The starting design is an 83-residue minibinder that lays its first and third helices against the target, a 4-carboxymuconolactone decarboxylase from Pseudomonadota.

Target: MNEELYKKGQALRRRILGDKYVDAAAKNTSEFNRPFQELIAEYVWGTLWSRPGLDHRTRALINLGMLTAMGRTEEVKIYLRAAANVGVTPEDVREVFMQAAVYCGIPAALDSFRVAEAAFAEKEGAA

Starting design: GDEEREALAEAQAEEVDRSMSAWNEDQDNPDIALNVIKADAEAGEYEAALHFYDAVREYQGKDFFADNPEAQEVVAELRRLLQ

The predicted pose of the binder on its target:
């Protein structure tokens, strides 16, 4: 484990996904999965998201599309909750899921629209 | 020199991280959101600052910054810098 890369990755992960998500991942870290959590912090955040070639907003938009195509609705929710942090608006989200419907399938996009609508209603109610 | 420039960039990045952490703990406070915008702006991330402003207003409400006239001034300056 590269400690400096790990710390860099975790700081960015908190910046993008929020402390609540990262704290929950830490609570779920065990002896069995610790090397996997270290891989996530170092490779996903310390390496990939730290590359200057795409801004964080763009990376989040790409992830929303790819996770929709994969049917990973729990991961879609993570990026929806973090959307403001990376400057992703509800209109941006709509456009990503519209594009996913065309290229990845209507049912997958429908699942993502449903998840987003619930998440947006939750924020509106909490106001 | 290069050493001072790197130290400034690191301090600016730390301030962005600190301000975002505060925002993540209290997303109902427009003053905290403004601190994020200003930290991004000081780090030279003008588009990121404006995207954050727009997104926050879409999620928290179009009037989220209504009682914070400084936010309007900061955003106006950022738009000028990007022209």
């Amino acid at each position: 484990m590269n400690e400096e890369l790990y710390k860099k990755g975790q700081a960015l992960r908190r910046r993008i996904l929020g402390d609540k998500y990262v704290d929950a991942a830490a609570k779920n870290t065990s002896e069995f999965n610790r090397p996997f959590q270290e891989l996530i912090a170092e490779y996903v955040w310390g390496t990939l998201w730290s590359r200057p070639g795409l801004d964080h907003r763009t990376r989040a938009l790409i992830n929303l599309g790819m996770l929709t195509a994969m049917g990973r609705t729990e991961e879609v929710k993570i990026y929806l909750r973090a959307a403001a942090n990376v400057g992703v608006t509800p209109e941006d989200v709509r456009e990503v899921f519209m594009q996913a419907a065309v290229y990845c399938g209507i049912p997958a996009a429908l699942d993502s629209f449903r998840v987003a609508e619930a998440a947006f209603a939750e924020k509106e109610g909490a106001a | 020199g290069d050493e001072e420039r790197e130290a400034l960039a690191e301090a600016q990045a730390e301030e962005v991280d600190r301000s975002m952490s505060a925002w993540n703990e209290d997303q109902d406070n427009p003053d905290i959101a403004l601190n994020v915008i200003k930290a991004d702006a000081e780090a030279g991330e003008y588009e990121a600052a404006l995207h954050f402003y727009d997104a926050v207003r879409e999620y928290q409400g179009k009037d989220f910054f209504a009682d914070n006239p400084e936010a309007q001034e900061v955003v106006a300056e950022l738009r000028r810098l990007l022209q």

Binder helix 1 runs past the target's Arg15, Asp19 and Asn85. Helix 3 covers the target's Ala83 to Pro90, with binder Tyr59 also reaching target Phe120 and Lys123. All structures and outcomes here are computed predictions, untested by experiment. Each variant carries two binder substitutions and is compared with the template, the best design so far.

## Positions 51 and 59

What happens when helix 3 takes histidine 51 to phenylalanine and tyrosine 59 to arginine?

Prediction: Binding is greatly impaired, with no reliable pose. His51 lay against target Arg57 and Gly87. Tyr59 filled a largely nonpolar patch, which may suit a charged chain poorly.

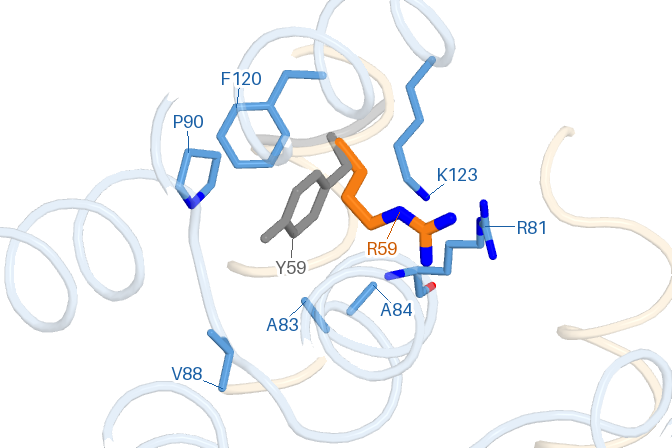
Tyrosine 59 to arginine, overlaid on the template's pose near Pro90 and Phe120 (old side chain gray, new orange, target blue). Only one of the repeated predictions is pictured each time, with dashes for its possible hydrogen bonds; a bond that most other predictions lack is treated as absent in the text.

## Positions 20 and 55

How do methionine 20 to arginine, in helix 1, and alanine 55 to glycine, in helix 3, fare?

Prediction: The pair is strongly deleterious and leaves the pose uncertain. Arginine brings positive charge beside target Arg15, while glycine removes the methyl touching target Gly87 and may loosen the helix.

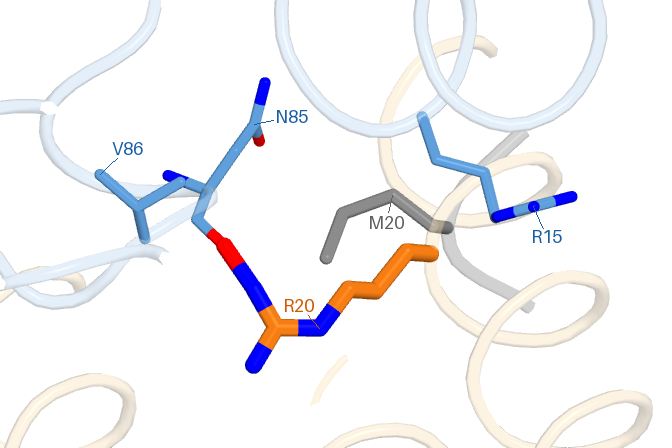
Methionine 20 to arginine, with target Arg15 and Asn85.

## Positions 20 and 59

What about methionine 20 to tyrosine with tyrosine 59 to tryptophan?

Prediction: Binding improves, and this becomes the template. Tyr20 still rests on target Arg15 and Asn85. Trp59 gives up target Lys123 but covers most of the same patch, plausibly suiting its broad ring, and keeps the hydrogen bond to target Val88's backbone. Binder Asn24 also gains contacts with target Arg14 and Gly18.

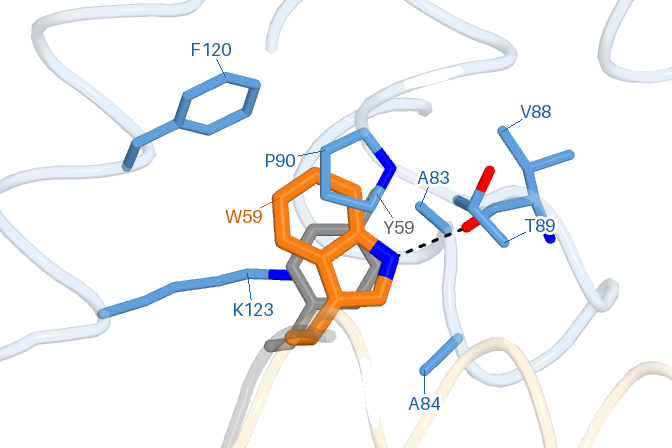
Tyrosine 59 to tryptophan, with target Val88, Pro90 and Phe120.

## Positions 24 and 55

Where do asparagine 24 to serine, in helix 1, and alanine 55 to arginine lead?

Prediction: The variant is far less likely to bind and has no dependable pose. Serine may be too short for Asn24's hydrogen bonds to target Arg14 and Asn85, and arginine may crowd target Gly87.

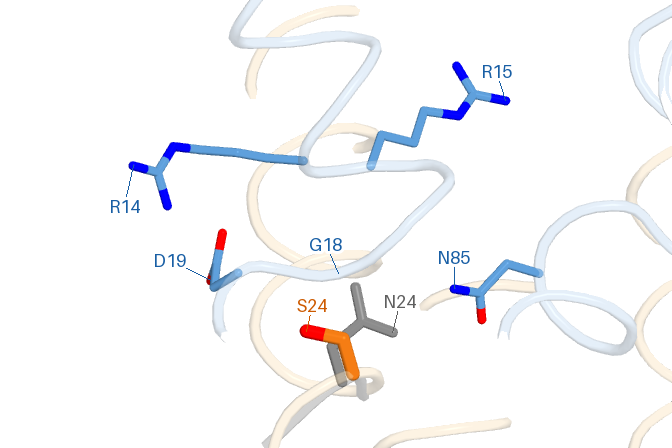
Asparagine 24 to serine, overlaid on the template's pose near target Arg14 and Asn85.

## Positions 16 and 24

How does helix 1 respond to valine 16 to glutamine and asparagine 24 to glutamate?

Prediction: The pair is beneficial and is carried forward. Gln16 packs on target Arg15 as valine did. Glu24 trades the old hydrogen bonds for new ones to the backbone of target Asp19 and Lys20, which may outweigh repulsion from Asp19's side chain. Binder Asp17, rather than Asp40, now pairs with Arg15.

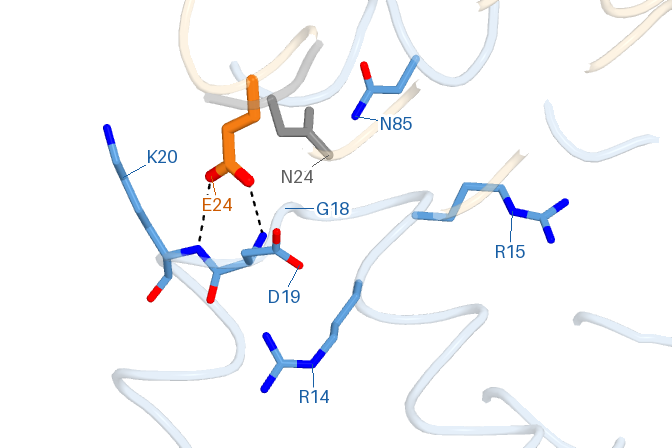
Asparagine 24 to glutamate, with target Gly18, Asp19 and Lys20.

## Positions 24 and 47

What follows from glutamate 24 to arginine and, in helix 3, glutamate 47 to aspartate?

Prediction: Binding suffers heavily, and no clear pose emerges. Arginine would complement target Asp19's charge but cannot accept backbone hydrogen bonds as glutamate can. Asp47 retains the negative charge that lay near target Asp55.

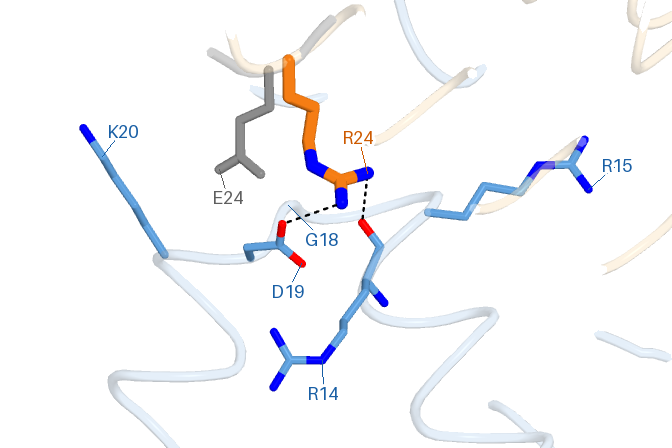
Glutamate 24 to arginine, with target Asp19 and Lys20.

## Positions 16 and 58

How do glutamine 16 to glutamate and, in helix 3, glutamate 58 to isoleucine perform?

Prediction: They are strongly deleterious. Binder Glu16, Asp40 and Glu45 form salt bridges with target Arg15, while binder Ala13 and Asp17 lose their bonds to it. Ile58 still touches target Thr89 and Pro90. These contacts do not readily explain so large a drop.

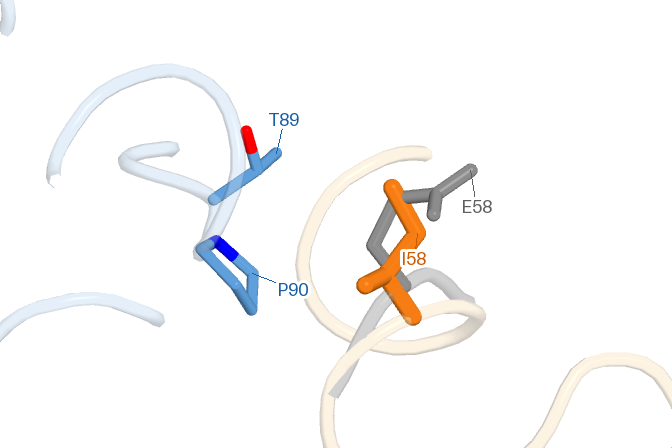
Glutamate 58 to isoleucine, with target Thr89 and Pro90.

## Positions 16 and 45

What do glutamine 16 to phenylalanine and, in a loop, glutamate 45 to glutamine do?

Prediction: Binding becomes much less likely, with the pose unresolved. Gln16 packed on target Arg15, where a rigid ring may fit poorly. Glu45 only grazed that arginine, though its charge may have helped.

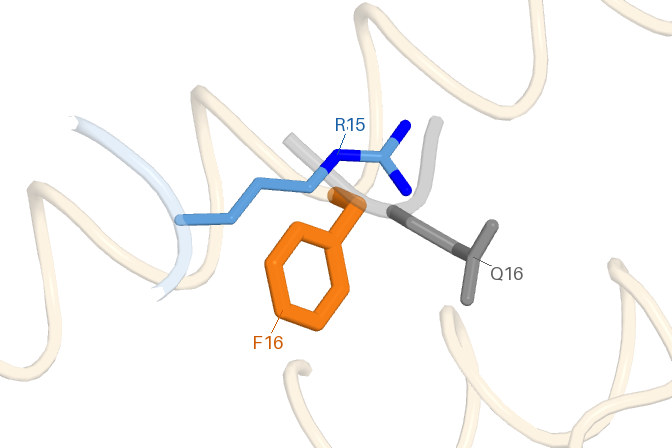
Glutamine 16 to phenylalanine, with target Arg15.

## Positions 17 and 55

And aspartate 17 to leucine, in helix 1, with alanine 55 to leucine?

Prediction: This greatly impairs binding, and the model finds no convincing pose. Leu17 offers no polar group in place of the salt bridge to target Arg15, and Leu55 may be too bulky against target Gly87.

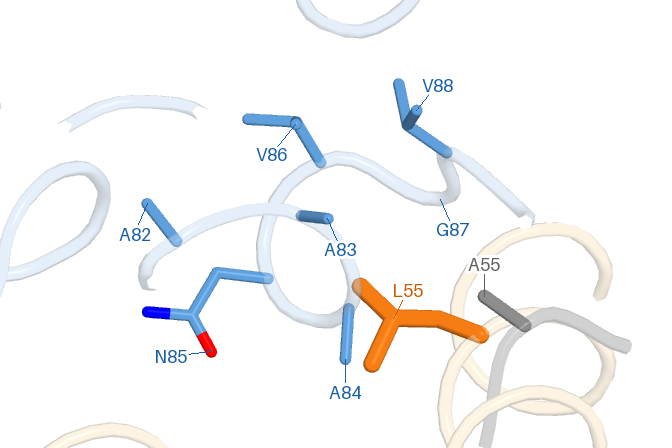
Alanine 55 to leucine, overlaid on the template's pose near target Gly87.

## Positions 13 and 25

What comes of alanine 13 to lysine and glutamate 25 to alanine, both in helix 1?

Prediction: The variant is less likely to bind. Ala13's backbone hydrogen bond to target Arg15 disappears, Lys13 merely brushes target Lys8, and Ala25 loses a faint contact with target Lys20. Both substitutions make the binder more positive near these basic residues, a possible cause.

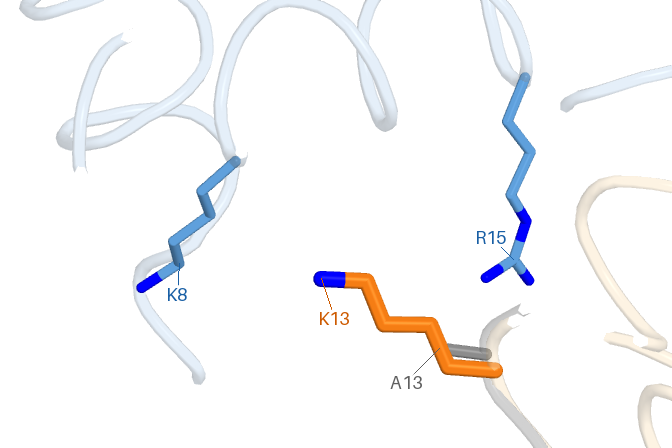
Alanine 13 to lysine, with target Lys8 and Arg15.

## Positions 45 and 55

How does the template take glutamate 45 to lysine with alanine 55 to methionine?

Prediction: The effect is strongly deleterious, leaving no trustworthy pose. Lysine reverses a charge near target Arg15, and methionine, although flexible, may need more room than target Gly87 allows.

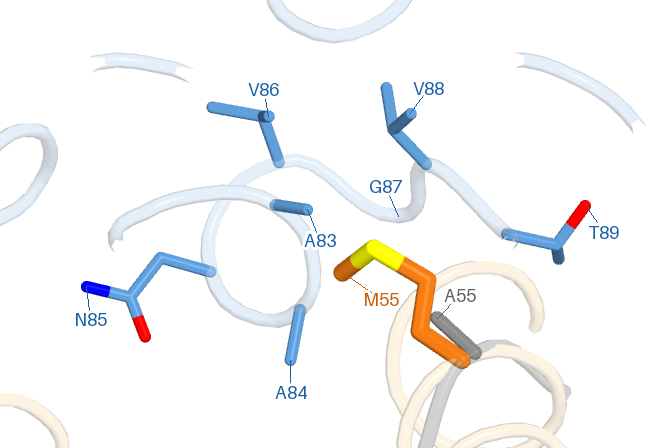
Alanine 55 to methionine, overlaid on the template's pose near target Gly87.

## Positions 58 and 59

What if helix 3 carries glutamate 58 to glutamine and tryptophan 59 to threonine?

Prediction: Binding is severely impaired and the pose is in doubt. Glutamine keeps the shape that lay on target Thr89 and Pro90, but threonine is probably too small to span target Ala83, Pro90 and Phe120.

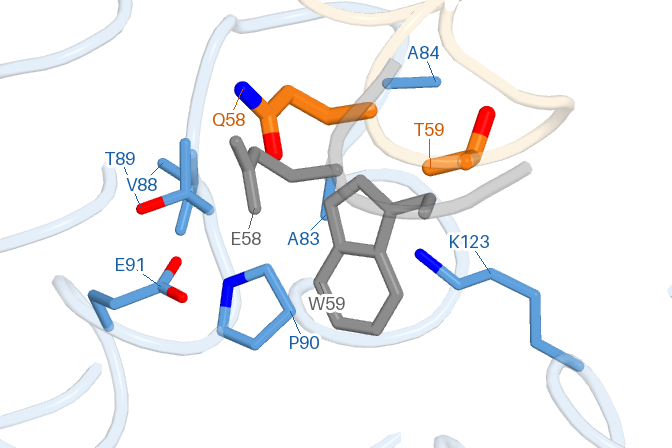
Tryptophan 59 to threonine and glutamate 58 to glutamine, with target Ala83, Thr89 and Pro90.

## Positions 24 and 51

What results from glutamate 24 to glutamine and histidine 51 to tyrosine?

Prediction: The variant is much less likely to bind, with no settled pose. Glutamine may hold the backbone of target Asp19 and Lys20 less well than a carboxylate, or tyrosine may crowd target Arg57.

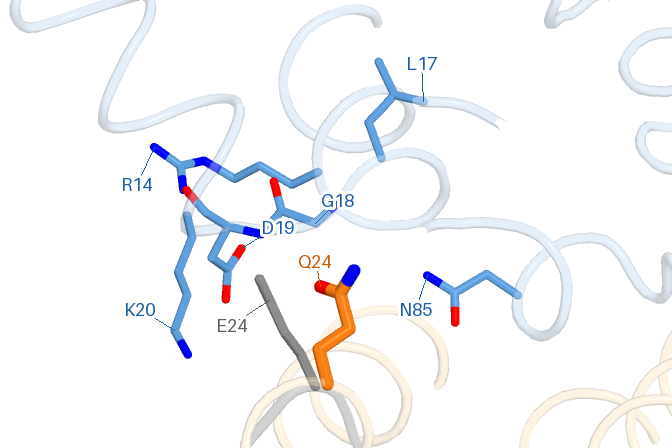
Glutamate 24 to glutamine, overlaid on the template's pose near target Asp19 and Lys20.

## Positions 13 and 52

How about alanine 13 to valine and, in helix 3, phenylalanine 52 to isoleucine?

Prediction: The pair is about neutral, so the template stays. Val13 loses the backbone hydrogen bond to target Arg15. Ile52 keeps target Asn85 but leaves Ala84, while binder Trp23 comes to rest on both, perhaps compensating.

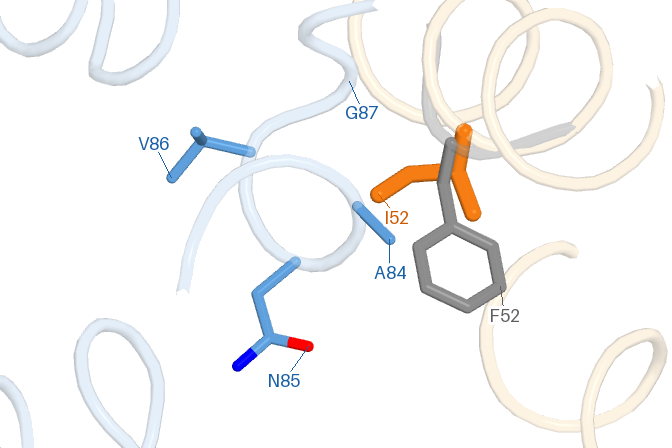
Phenylalanine 52 to isoleucine, with target Ala84 and Asn85.

## Positions 21 and 47

What is the effect of serine 21 to aspartate, in helix 1, and glutamate 47 to arginine?

Prediction: Binding is greatly impaired. Asp21 replaces a hydrogen bond to target Asp19 with a like charge, a plausible cause. Arg47 removes the acid near target Asp55 but finds no lasting partner.

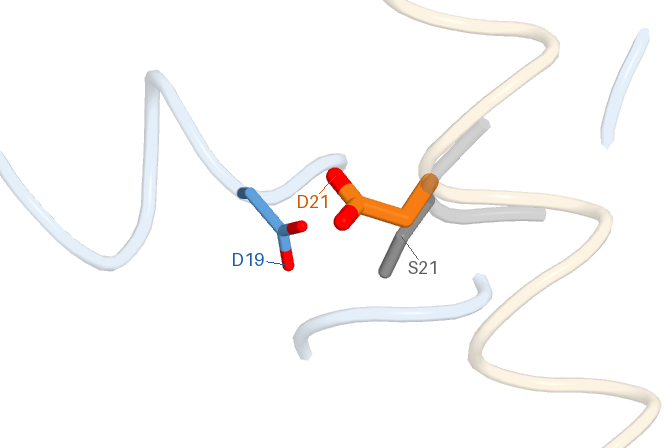
Serine 21 to aspartate, with target Asp19.

## Positions 52 and 56

How does helix 3 handle phenylalanine 52 to methionine and valine 56 to tryptophan?

Prediction: These are strongly deleterious, and no firm pose remains. Phe52 lay on target Ala84 and Asn85, while Val56 just reached Ala84. Since a variant without the ring at 52 held level, tryptophan's bulk is the likelier cause.

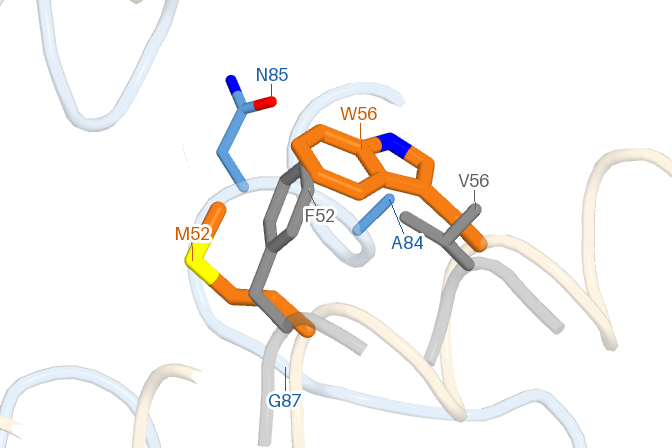
Phenylalanine 52 to methionine and valine 56 to tryptophan, with target Ala84 and Asn85.

## Positions 17 and 20

What do aspartate 17 to asparagine and tyrosine 20 to lysine bring?

Prediction: Binding improves, and both are kept. Asn17 exchanges the salt bridge for packing on target Arg15 and Ala11 and a hydrogen bond to Ala11's backbone. Lys20 preserves tyrosine's packing and bonds to target Asn85's backbone, while binder Gln16 now hydrogen-bonds to Arg15. Positive charge at 20 thus seems an insufficient explanation for the earlier arginine variant's result.

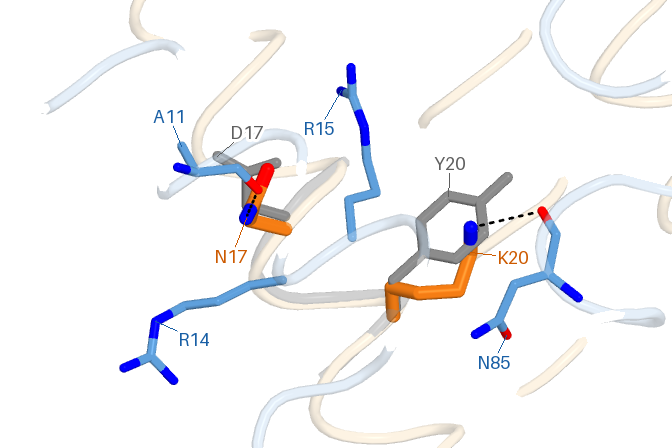
Tyrosine 20 to lysine and aspartate 17 to asparagine, with target Ala11, Arg15 and Asn85.

## What the predictions favor

This last variant is the best overall, with a confidently modelled interface and far better predicted binding than the start. It carries Gln16, Asn17, Lys20, Glu24 and Trp59.

Final design: GDEEREALAEAQAEEQNRSKSAWEEDQDNPDIALNVIKADAEAGEYEAALHFYDAVREWQGKDFFADNPEAQEVVAELRRLLQ

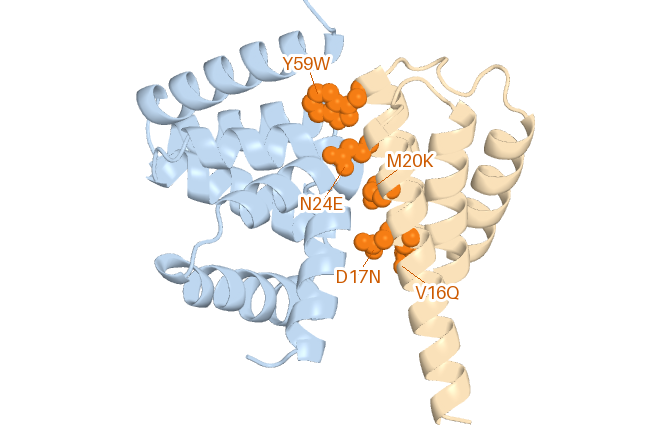
The final complex, with the target pale blue, the binder pale orange and the substituted side chains as orange spheres.

Because substitutions came in pairs, each position's role is an inference. On helix 1, the predictions favor polar side chains that pack and hydrogen-bond: Gln16 and Asn17 around target Arg15, Lys20 reaching target Asn85, Ser21 at target Asp19, and Glu24 against the backbone of target Asp19 and Lys20. On helix 3, they favor a large aromatic at 59 over target Pro90 and Phe120, alanine at 55 against target Gly87, histidine at 51 beside target Arg57, and a hydrophobic residue at 52 on target Asn85.

They argue against glycine or bulk at 55, larger rings at 51, tryptophan at 56, an acid at 21, and small or charged residues at 59. Charge matching alone is a poor guide here, as every modelled improvement comes with new hydrogen bonds to the target's backbone.